Minibinder variants against a bacterial DUF59 domain-containing protein

The site on this bacterial DUF59 domain-containing protein posed a problem of mixed chemistry. Aromatic rings, prolines and leucines lay among charged side chains and exposed backbone, so a binder had to cover nonpolar surface without leaving nearby polar groups unpaired. All structures and outcomes below came from computational prediction, and none was measured in an experiment.

Target sequence: MSEEIKPGEDVEQSTEAVAEEVPPVSDVSTEEATAAASETPTAGSDLSDEELETNIVEMIKTVYDPEIPVNVYDLGLIYAIRINPDRTVNIRMTLTAPNCPAAGFLPGQVEQRVRTMDEVTDAEVELTFDPPYHPDMMSEEAKLELGFL

Starting design, a helical minibinder of 94 residues: SRAAMELVDRHMRNVEEHHERHGGQLKELRRMVREHGGEVDPDEAQEFLRRIMPELRRLVRETLEEYRRFSPRQREEYEQEIRRRMREFFRRHP

Each mutant was built from and compared with the working design, the best one up to that point.

Mutant 1. The changes were E65R in helix 2 and I82H in helix 3, where neither original residue had a consistent contact with the target. The pair was computed to be favorable and entered the working design. H82 rested against target F148, while R65 found no stable partner. The histidine contact may explain the gain, but the changes were not tested separately.

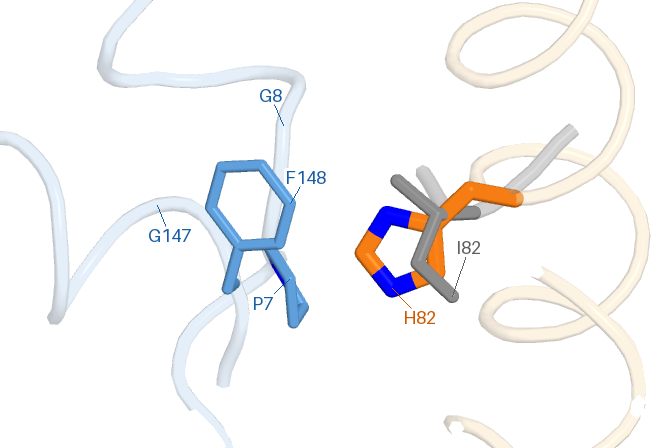
I82H near target G147 and F148, with the old side chain gray, the new one orange and target residues blue. Only one of the repeated predictions is pictured each time, with dashes for its possible hydrogen bonds; the text counts only contacts that most of the models share.

Mutant 2. R50L replaced a helix 2 arginine that hydrogen-bonded to the backbone of target T62 and lay against target T62, Y64 and the like-charged R113. Predicted affinity was lower, so R50 stayed. Leucine still touched T62 and Y64 but lost the hydrogen bond and the R113 contact, which probably outweighed any relief from charge repulsion.

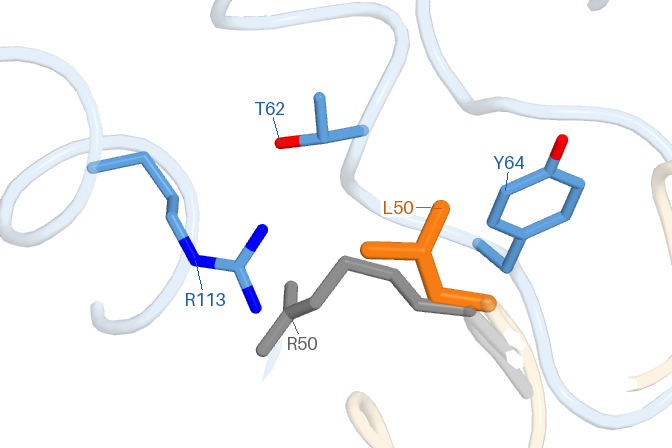
R50L with target T62, Y64 and R113.

Mutant 3. D43H altered a helix 2 aspartate that formed hydrogen bonds with target Q109 and Q112. The change was predicted to be severely damaging and was dropped. The binder could no longer be placed reliably on the target. A compact carboxylate presumably accepted bonds from the glutamine amides better than a bulkier ring could.

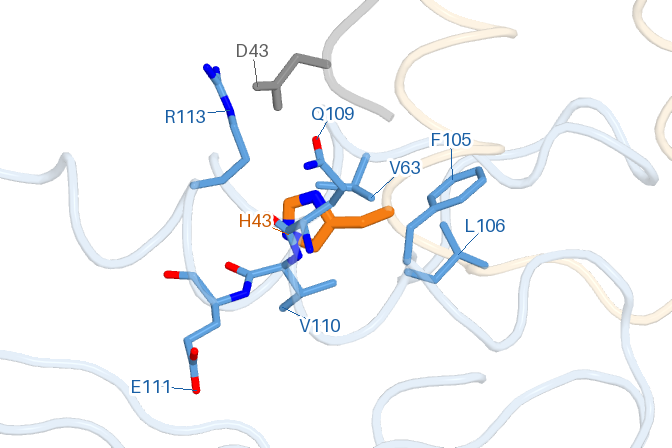
D43H overlaid on the earlier pose, near target F105, Q109 and R113.

Mutant 4. L64F in helix 2 came with Y78V in helix 3. L64 had touched target L144, E145 and F148, and Y78 had also met F148. The calculation strongly disfavored the pair, and neither was kept. The binder shifted, F64 retained only L144, and V78 made no lasting contact. Redistributing bulk may have spoiled the nonpolar fit, though either change could have been responsible.

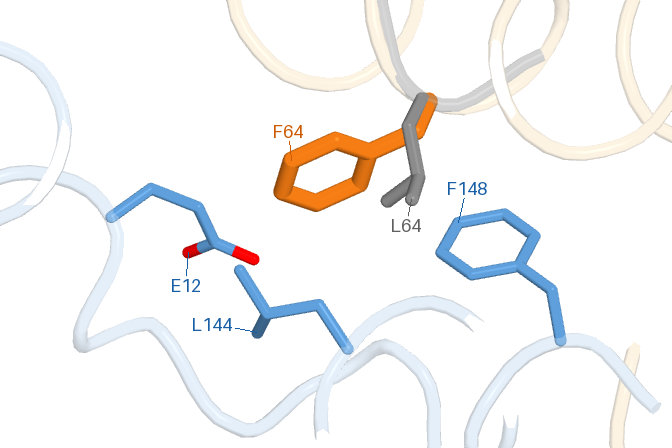
L64F with target E12, L144 and F148.

Mutant 5. H82K exchanged the helix 3 histidine that rested against target F148. The predicted effect was strongly negative, and H82 remained. No dependable model of the complex emerged, leaving the lysine's contacts unknown. A long, flexible cation may have suited this spot less than either histidine or the original isoleucine.

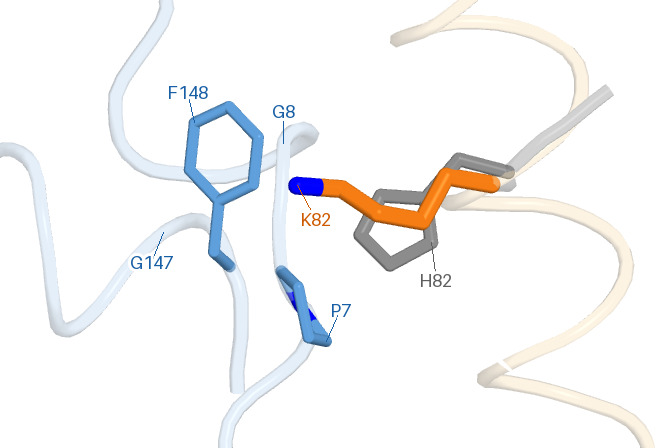
H82K overlaid on the earlier pose, near target G147 and F148.

Mutant 6. L49F enlarged a helix 2 leucine that sat against target Y64 and P66. It was computed to be unfavorable and was set aside. Phenylalanine kept both contacts and reached target P69, but binder M53 lost its own contact with P69. Farther away, binder Y78 gained target L144. The ring may have displaced a useful neighbor.

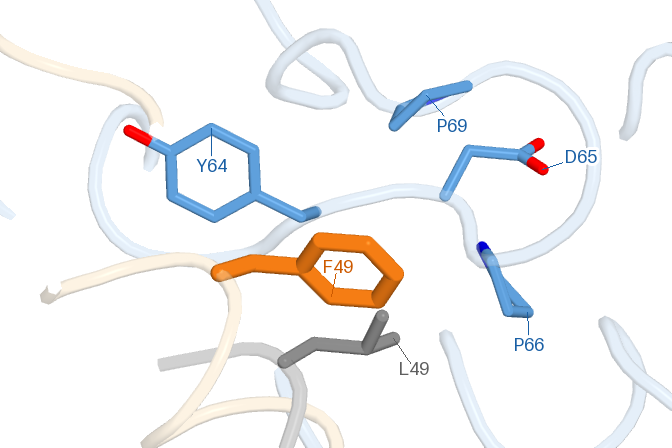
L49F beside target Y64, P66 and P69.

Mutant 7. L56M replaced a helix 2 leucine in contact with target L149. Predicted affinity was higher, and M56 joined the working design. Methionine lay against target E145, which lost its salt bridge to binder R57, and R57 came near the like-charged target K61. Binder L29 and Y78 gained contacts with target P66 and L144, respectively. The unbranched side chain perhaps let the wider interface settle more closely.

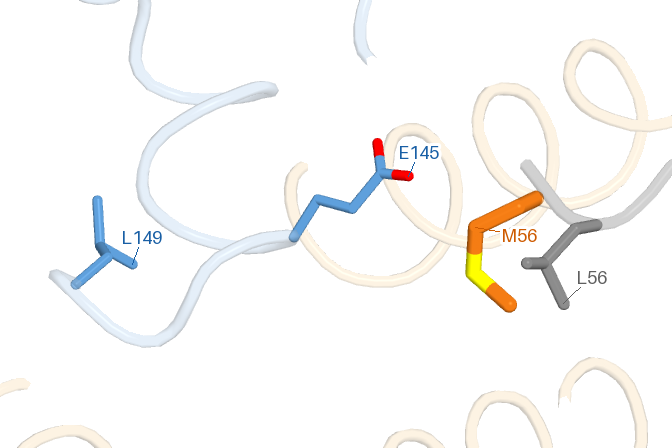
L56M with target E145 and L149.

Mutant 8. R30N shortened a helix 1 arginine that leaned on target E67. This was computed to be highly unfavorable, so R30 was retained. The mutant's position on the target was too uncertain to assign contacts. Asparagine probably lacked the reach and positive charge that complemented this acidic loop.

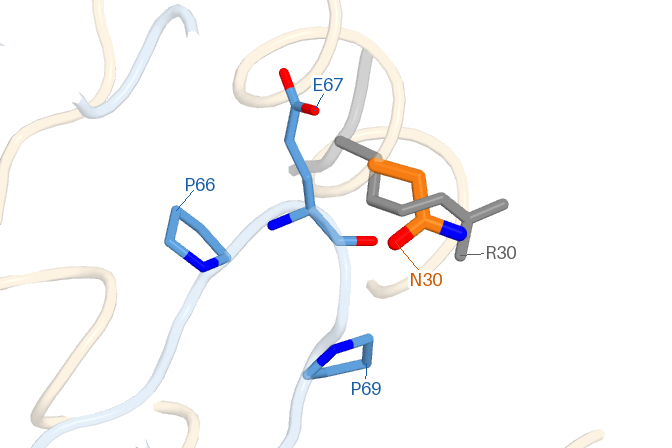
R30N overlaid on the earlier pose, near target P66, E67 and P69.

Mutant 9. Y78F removed the hydroxyl from a helix 3 tyrosine that touched target L144. The change was predicted to be advantageous and was carried forward. F78 contacted both target L144 and L149. Binder R68 gained a salt bridge to target E141, and binder V33 and R57 met target A102 and K61, respectively, although binder H82 and R83 lost hydrogen bonds to the target backbone. A fully nonpolar ring likely suited the leucines better.

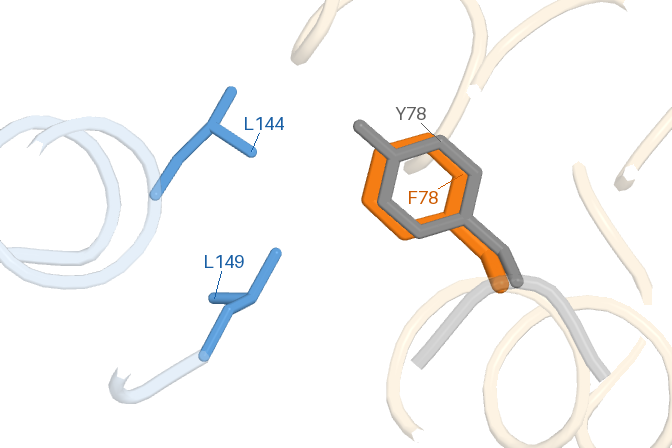
Y78F with target L144 and L149.

Mutant 10. Y67R and R68W altered neighbors in helix 2. Y67 had touched target L149, and R68 had formed salt bridges with target E140 and E141. The pair was disfavored by the calculation and discarded. R67 still reached L149, but W68 had no regular partner. Binder F78 lost target L149, while binder R61 gained target E141. The missing salt bridges were a plausible cause, though neither change was tested alone.

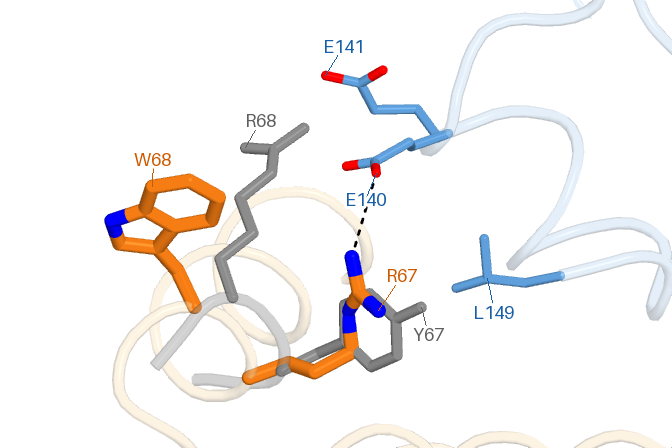
Y67R and R68W with target E140, E141 and L149.

Mutant 11. L26P replaced a helix 1 leucine that lay against target P69. The predicted effect was negative, and L26 stayed. Proline made no persistent contact, binder R30 and R34 lost their interactions with target E67, and binder V33 lost target P66. Lacking a backbone amide hydrogen, proline probably distorted the helix that presented these residues.

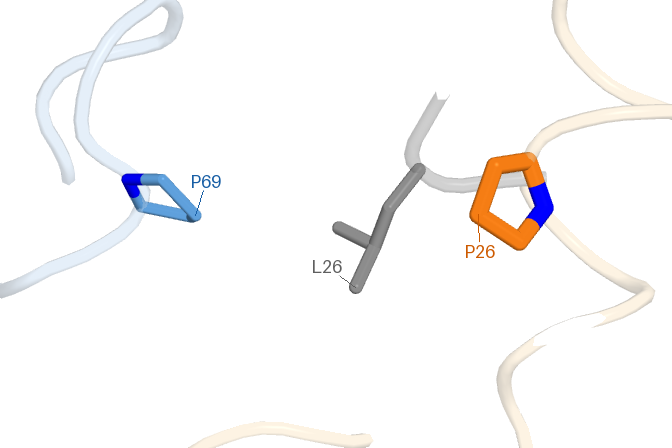
L26P beside target P69.

Mutant 12. P42A changed a proline early in helix 2 that touched target F105 and Q109. It was predicted to be tolerated, with no clear difference, and the working design kept P42. Alanine held the same contacts, suggesting that a small nonpolar group sufficed. Elsewhere, binder M86 gained target L146, binder R57 stopped packing against target K61, and binder R68 lost its salt bridge to target E141.

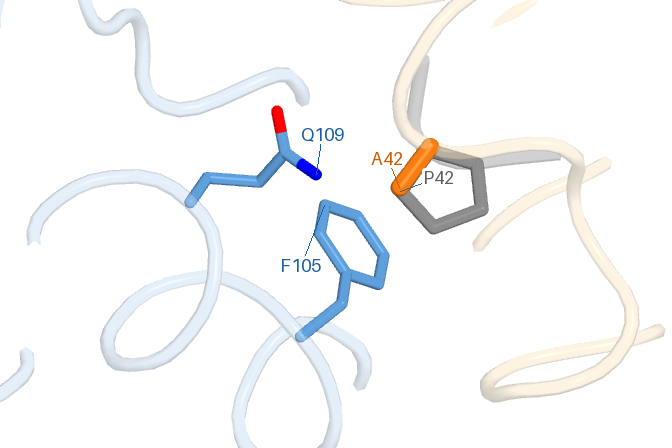
P42A with target F105 and Q109.

Mutant 13. L29I in helix 1 was combined with R50S in helix 2. L29 had only grazed target P66, whereas R50 had bonded to the target T62 backbone and contacted target Y64 and R113. Predicted affinity was lower, and both changes were dropped. I29 remained marginal, and S50 merely brushed T62 and Y64. Among other rearrangements, binder Q46 gained a hydrogen bond to target Q109 and binder R68 lost its bridge to target E141. Losing the arginine was the likelier cause, given R50L, but was not isolated here.

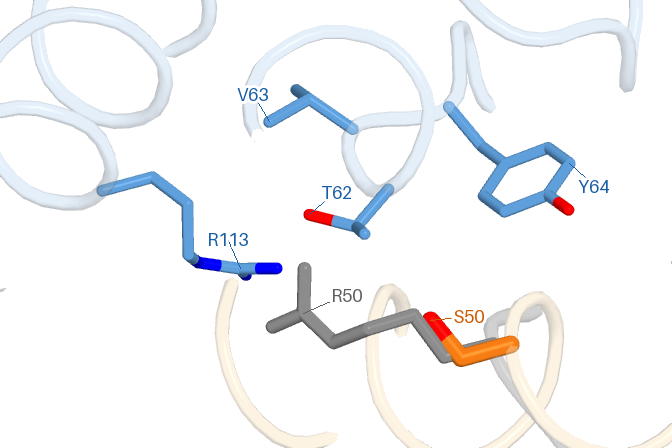
R50S with target T62, Y64 and R113.

Mutant 14. R50E reversed the charge of the same arginine, which sat against target T62, Y64 and the positive R113. The calculation disfavored it, and R50 remained. Glutamate formed a salt bridge with R113 and still touched Y64, but lost T62, while binder R57 stopped packing against target K61. Every replacement at position 50 had forfeited the backbone hydrogen bond, suggesting that it mattered more than charge matching.

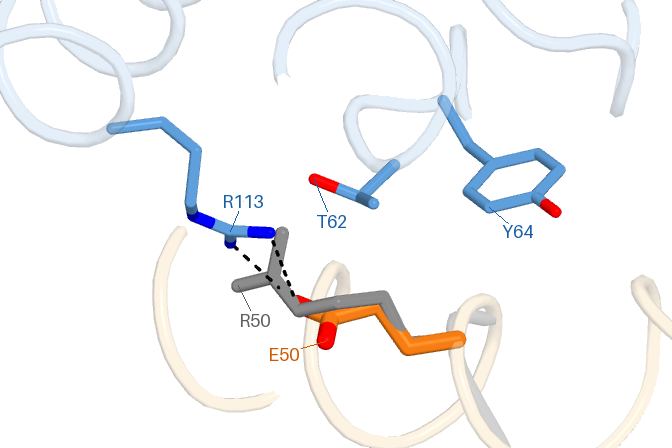
R50E with target T62, Y64 and R113.

Mutant 15. R57E in helix 2 accompanied E79R in helix 3. R57 had formed a salt bridge with target D74 while lying against target K61, and E79 had touched target L149. The predicted effect was roughly neutral, leaving the working design unchanged. E57 hydrogen-bonded to target Y64 and N71, R79 kept L149, and binder M56 lost target E145. The new bonds and the removal of a like-charge pairing may have offset the lost bridge.

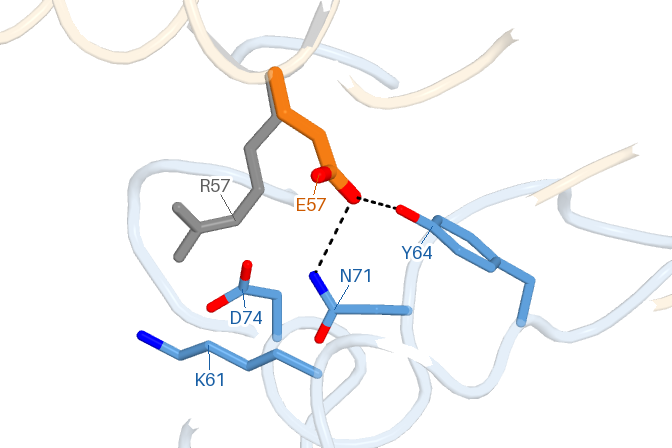
R57E among target K61, Y64, N71 and D74.

The best design overall was mutant 9, which carried L56M, E65R, Y78F and I82H. The calculation strongly favored it over the start and modelled its interface with confidence.

Final sequence: SRAAMELVDRHMRNVEEHHERHGGQLKELRRMVREHGGEVDPDEAQEFLRRIMPEMRRLVRETLREYRRFSPRQREEFEQEHRRRMREFFRRHP

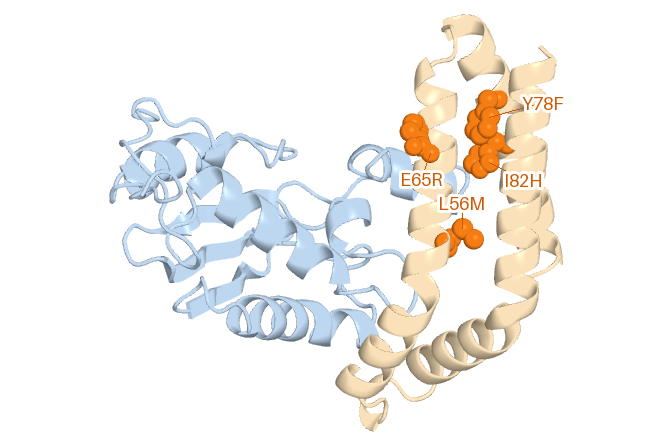
The final complex, with the target pale blue, the binder pale orange and side chains that differ from the start as orange spheres.

Around the target's T62 to P69 stretch and its Q109 helix, the predictions favored specific polar partners on the binder: R50 for the T62 backbone, R30 for E67 and D43 for Q109. Binder Q46 added a backbone hydrogen bond, while medium-sized nonpolar residues at binder positions 26, 49 and 53 covered target Y64, P66 and P69. At the target's C-terminal end, the favored arrangement placed binder M56 against E145, binder L64, F78 and H82 around L144, and binder R68 beside E140 and E141.

Binder position 42 tolerated alanine, and positions 57 and 79 tolerated a joint charge swap. The predictions argued against replacing R50, even with a complementary charge, and against proline at 26, asparagine at 30, histidine at 43, phenylalanine at 49 and lysine at 82. They also disfavored L64F with Y78V, and Y67R with R68W, each judged only as a pair.